Interviewer: The target is methylated-DNA--protein-cysteine methyltransferase: MIEYFDIDSPLGRIRLAAQNGELTGCYFEDQKYYPELTTLWRHNPDCTVLQEAARQLELYFAGQLQRFDLPLAPKGTAFQQEVWSALSDIESGRLSTYQQIANFLGRPRATRAVGAAVGRNPISVIIPCHRVIGGNGSLTGYAGGLNRKQALLELENALL

The starting nanobody, numbered sequentially along its chain, is: QVQLVESGGGLVQAGGSLRLSCAASGSDISLLSMGWYRQAPGKERELVAAIFPALDYTYYADSVKGRFTISRDNAKNTVYLQMNSLKPEDTAVYYCAAVQPGSTTLYWGQGTQVTVSS

Designer: All structures and outcomes here come from computation, not experiment.

Interviewer: Rate isoleucine in place of the binder's Ala54, which touches target Ala151: helps, hurts, or neutral?

Designer: It is predicted to help, and this candidate becomes the incumbent. Ile54, in CDR2, keeps that contact and adds Asn147, Gln150 and Glu154 along the target helix. The larger nonpolar side chain probably covers surface that alanine cannot reach.

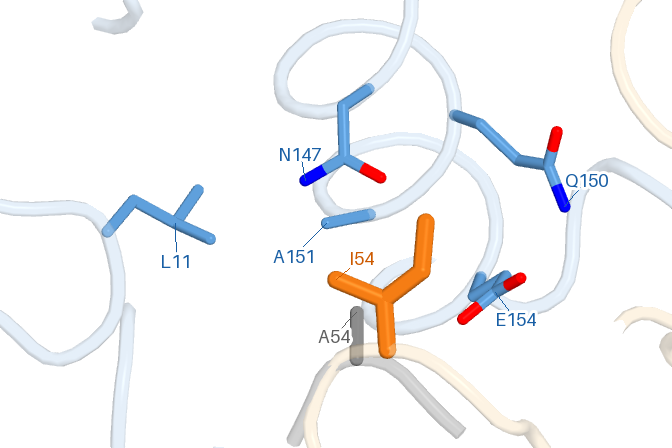
Isoleucine (orange) in place of Ala54 (gray), with target Asn147, Gln150, Ala151 and Glu154 (blue). Each close-up shows one of several predicted models, with close polar atoms joined by dashes; only those that persist from model to model count as bonds in the text.

Interviewer: Take leucine in place of that helix-facing Ile54, plus isoleucine in place of CDR3's Thr104, which hydrogen-bonds to target Gly137. Is the target held more firmly?

Designer: No, less firmly, by prediction. Leu54 loses target Gln150 and Glu154. Ile104 gains packing, including target Leu95, Ile133 and Leu159, but lacks threonine's side-chain hydrogen bond. Either change could be responsible.

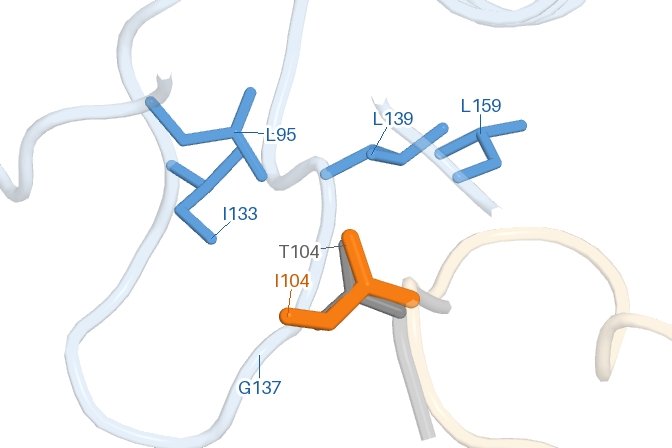
Isoleucine in place of Thr104, with target Leu95, Ile133, Gly137 and Leu159.

Interviewer: Next is tryptophan in place of CDR1's Ser33, which hydrogen-bonds to target Glu154, and valine in place of CDR3's Pro101, which grazes target Gln150. Stronger binder, weaker binder, or no change?

Designer: A far weaker predicted binder, with no reliable placement on the target. Tryptophan may be too bulky here, but there are no contacts to confirm that.

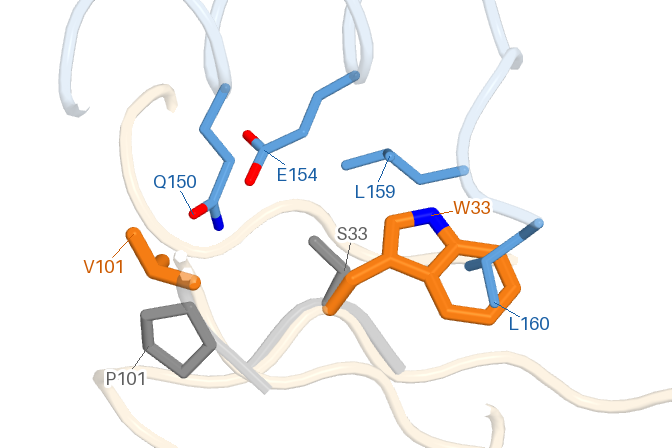
Tryptophan and valine in place of Ser33 and Pro101, overlaid on the earlier pose, with target Gln150 and Glu154.

Interviewer: Rate glutamine in place of Met34 and tyrosine in place of Gly35. Both original CDR1 residues just brush target Leu160.

Designer: They hurt badly in the prediction, leaving no trustworthy pose. Position 34 usually faces a nanobody's core, so disturbed folding is one possibility.

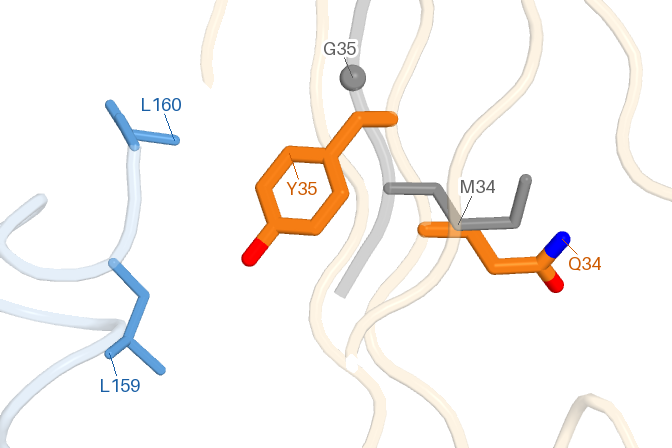
Glutamine and tyrosine in place of Met34 and Gly35, with target Leu159 and Leu160.

Interviewer: CDR2's Phe52 rests against target Glu154 and Leu160. Is binding firmer with leucine in place of Phe52 and asparagine in place of the helix-facing Ile54?

Designer: No, it is predicted to be far less firm, and the binder's position becomes uncertain. Losing nonpolar surface at both sites may explain it, though their shares cannot be separated.

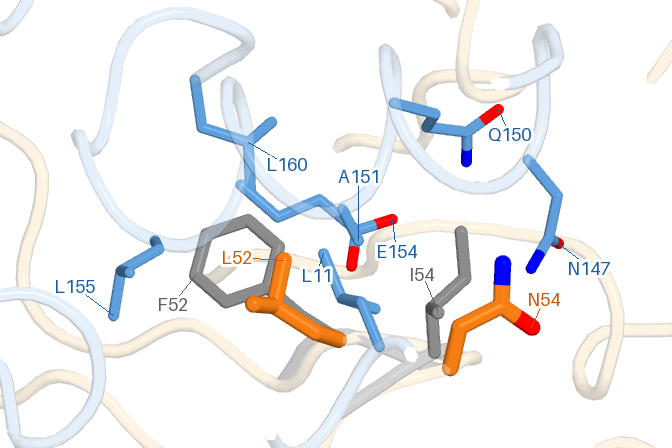
Leucine and asparagine in place of Phe52 and Ile54, overlaid on the earlier pose, with target Ala151, Glu154 and Leu160.

Interviewer: Sort tyrosine in place of the binder's Pro101, which skims target Gln150: stronger, weaker, or no change?

Designer: Essentially no predicted change, so the incumbent stays. Tyr101 lies against target Leu146, Asn147 and Gln150 and hydrogen-bonds to Asn147's backbone. The contacts don't explain why this brings no gain.

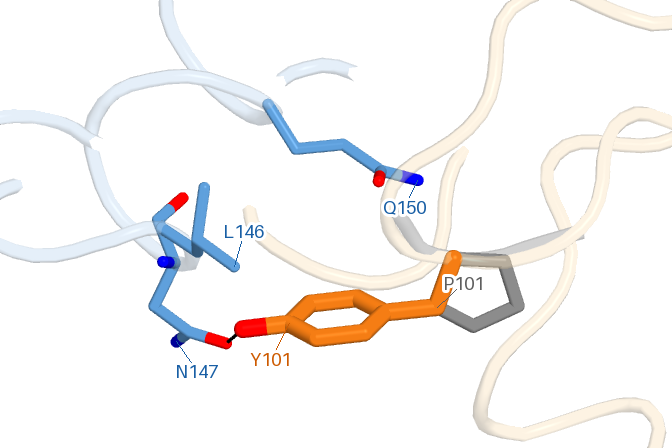
Tyrosine in place of Pro101, with target Leu146, Asn147 and Gln150.

Interviewer: Rate leucine alone in place of the binder's Ile54, which touches target Asn147, Gln150, Ala151 and Glu154.

Designer: It hurts predicted binding. Leucine keeps those contacts except Glu154. The two side chains are the same size, so isoleucine's branching near the backbone probably fits this helix better.

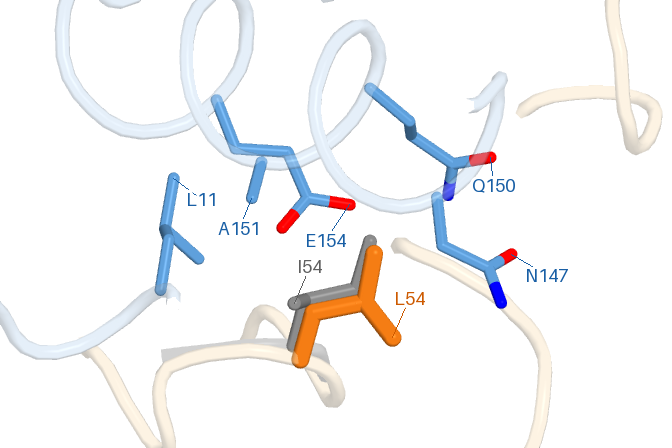
Leucine in place of Ile54, with target Asn147, Gln150, Ala151 and Glu154.

Interviewer: I'm curious about tyrosine alone in place of the binder's Gly35, at the fringe of target Leu160. Does it bind more firmly?

Designer: No, far less firmly as computed, with no dependable pose. This change is damaging even with Met34 intact, perhaps because there is no room for a ring.

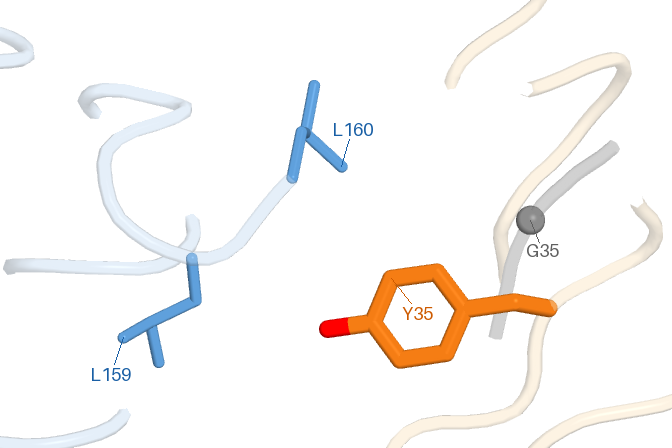
Tyrosine in place of Gly35, with target Leu159 and Leu160.

Interviewer: Sort lysine in place of that same Gly35, together with glycine in place of CDR2's Tyr59, which contacts target Asn157.

Designer: A much weaker predicted binder, again without a credible placement. Crowding at position 35 would fit both lysine and tyrosine, although removing Tyr59's ring may contribute.

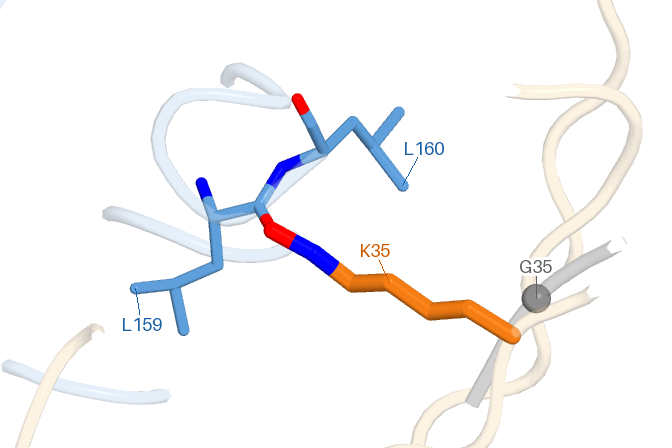
Lysine in place of Gly35, with target Leu159 and Leu160.

Interviewer: Rate glutamate in place of CDR2's Tyr57, which grazes target Glu154, Leu155 and Asn157, plus lysine in place of the binder's Pro101, near target Gln150.

Designer: The pair is predicted to hurt greatly, and no convincing complex emerges. Glutamate might repel target Glu154, but the lysine cannot be ruled out.

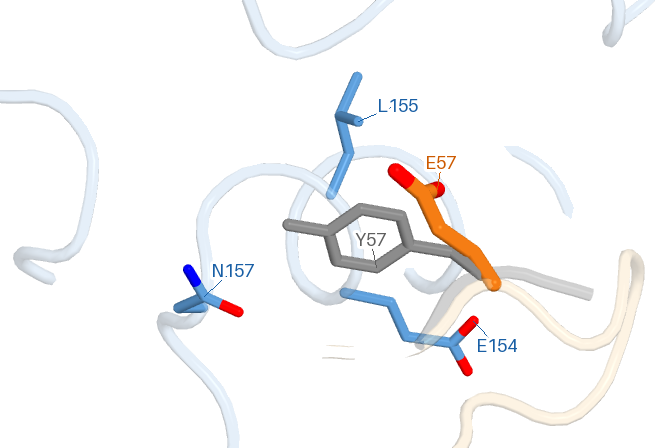
Glutamate in place of Tyr57, overlaid on the earlier pose, with target Glu154, Leu155 and Asn157.

Interviewer: CDR2's Leu55 touches target Pro10, Leu11 and Ala151, while CDR3's Gly102 hydrogen-bonds through its backbone to target Leu139 and Gln150. Do isoleucine in place of Leu55 and tyrosine in place of Gly102 hold the target more firmly?

Designer: Yes, more firmly by prediction, and both enter the incumbent. Ile55 loses Pro10 and Leu11 but gains a backbone hydrogen bond to target Glu154. Tyr102 keeps both backbone bonds, covers target Leu146, Asn147 and Gln150, and hydrogen-bonds to Asn147. Either may improve the fit against the helix.

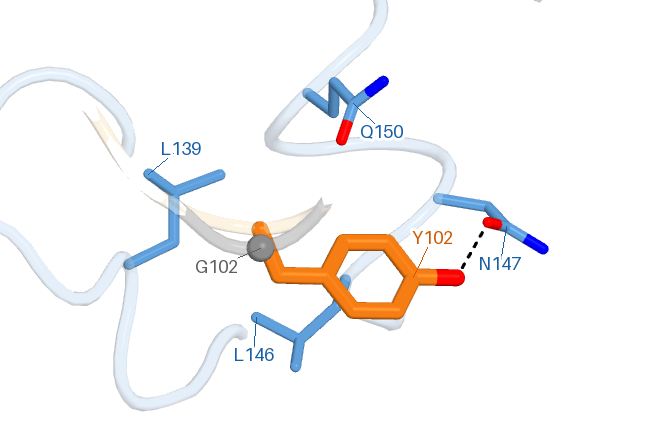
Tyrosine in place of Gly102, with target Leu139, Leu146, Asn147 and Gln150.

Interviewer: Sort arginine in place of the binder's Tyr57, now just brushing target Asn157, with asparagine in place of CDR3's Ser103, which skims the target loop around Ser138.

Designer: A stronger predicted binder, so both carry forward. Neither new residue makes much contact. Elsewhere, binder Thr104 gains packing with target Ile133, and binder Ser33 trades its hydrogen bond to target Glu154 for contact with Leu160. These shifts offer no clear explanation.

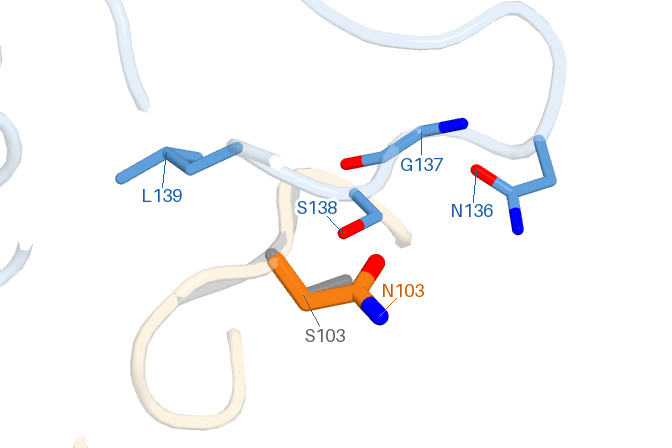
Asparagine in place of Ser103, with target Asn136, Gly137, Ser138 and Leu139.

Interviewer: Rate histidine in place of both Ile54 and Tyr102, the binder residues lying against target Asn147 and Gln150.

Designer: It hurts severely in the prediction, and the pose shifts. His54 hydrogen-bonds to target Gln150 and Glu154 but leaves Asn147 and Ala151, while His102 hardly reaches the target. The new polar bonds apparently cannot make up for the lost packing and backbone bonds.

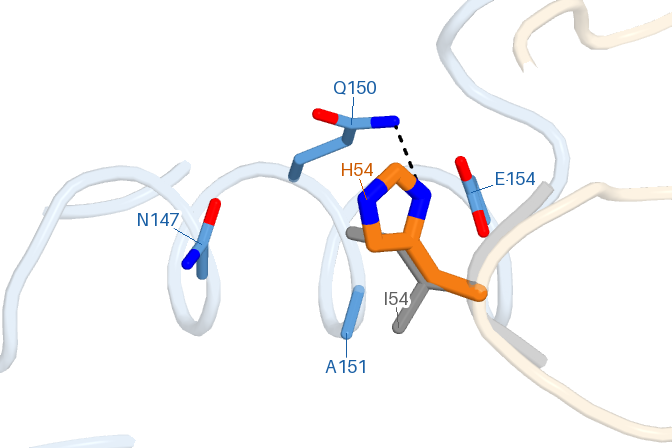
Histidine in place of Ile54, with target Asn147, Gln150, Ala151 and Glu154.

Interviewer: Is binding firmer with arginine in place of the binder's Tyr59, which touches target Asn157, and aspartate in place of its helix-covering Tyr102?

Designer: No, it is expected to be less firm. Arg59 keeps Asn157 and adds a hydrogen bond to target Leu160's backbone. Asp102 retains target Leu139 and Leu146 but loses Asn147 and Gln150. The missing ring at 102 may matter, though neither change is isolated.

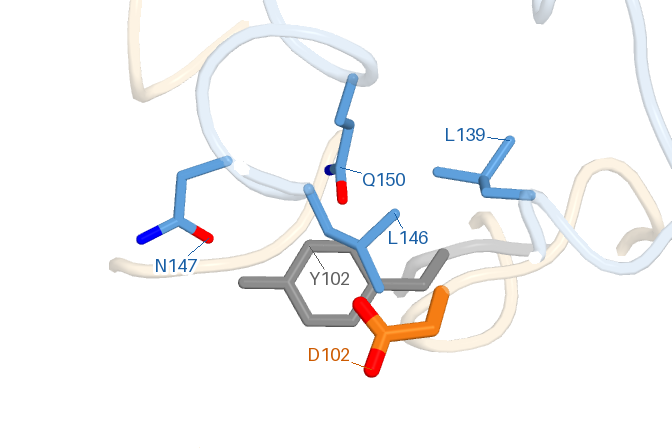
Aspartate in place of Tyr102, with target Leu139, Leu146, Asn147 and Gln150.

Interviewer: Sort serine in place of the binder's Ile54, which spans the target helix from Asn147 to Glu154.

Designer: A far weaker binder, as modelled. Serine adds a hydrogen bond to target Glu154, but its packing shrinks to Ala151. This single change suggests that nonpolar coverage matters more here than an extra polar bond.

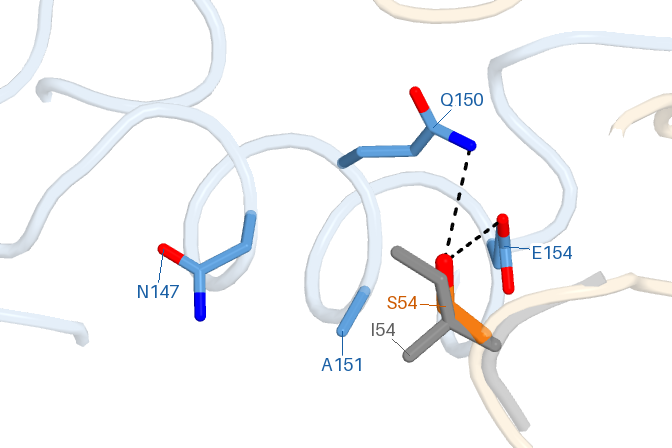
Serine in place of Ile54, with target Asn147, Gln150, Ala151 and Glu154.

Interviewer: Rate tyrosine in place of the binder's Phe52, which contacts target Glu154 and Leu160, with leucine in place of its Asn103, loosely beside the target's Ser138 loop.

Designer: They help predicted binding, and both are kept. Tyr52 preserves the ring's contacts, adds target Asn157 and Leu159, and hydrogen-bonds to Asn157. Leu103 settles against Ser138. Both plausibly extend the interface without sacrificing existing packing.

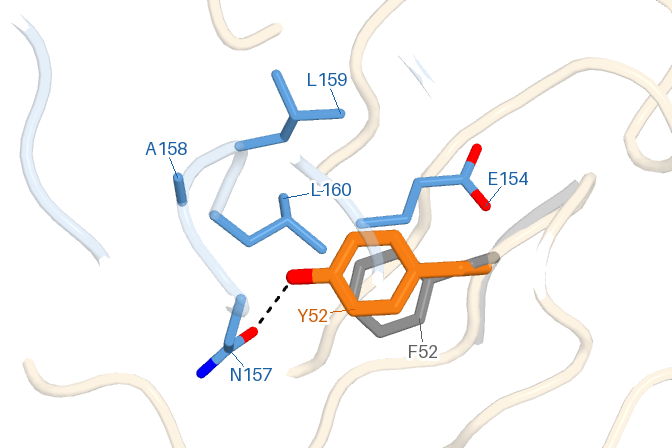
Tyrosine in place of Phe52, with target Glu154, Asn157, Leu159 and Leu160.

Interviewer: Which candidate is best overall?

Designer: The one carrying Tyr52, Ile54, Ile55, Arg57, Tyr102 and Leu103. It has a confidently modelled interface and is predicted to bind far better than the start: QVQLVESGGGLVQAGGSLRLSCAASGSDISLLSMGWYRQAPGKERELVAAIYPIIDRTYYADSVKGRFTISRDNAKNTVYLQMNSLKPEDTAVYYCAAVQPYLTTLYWGQGTQVTVSS

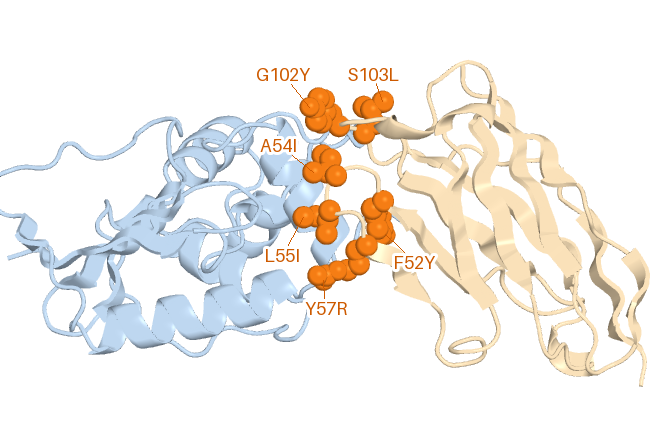
The final complex, with the target pale blue, the binder pale orange and side chains differing from the start as orange spheres.

Interviewer: What does this target want from a binder?

Designer: The predictions favor covering the target helix from Leu146 to Leu155 with nonpolar and aromatic side chains. Isoleucine at binder position 54 has the clearest support, while Ile55 and Tyr102 are supported as a pair. The target's tail, Asn157 to Leu160, suits an aromatic ring at binder position 52, assisted by Tyr59 and framework Tyr37 and Leu47. Binder positions 102 and 104 anchor CDR3 through backbone hydrogen bonds to target Leu139 and Gly137, with Thr104's hydroxyl also bonding to Gly137.

They argue against bulk at binder position 35 and against small, polar or differently branched residues at 54. More tentatively, since these come only in pairs of changes, they disfavor tryptophan at 33, leucine at 52, glutamate at 57, and histidine or aspartate at 102.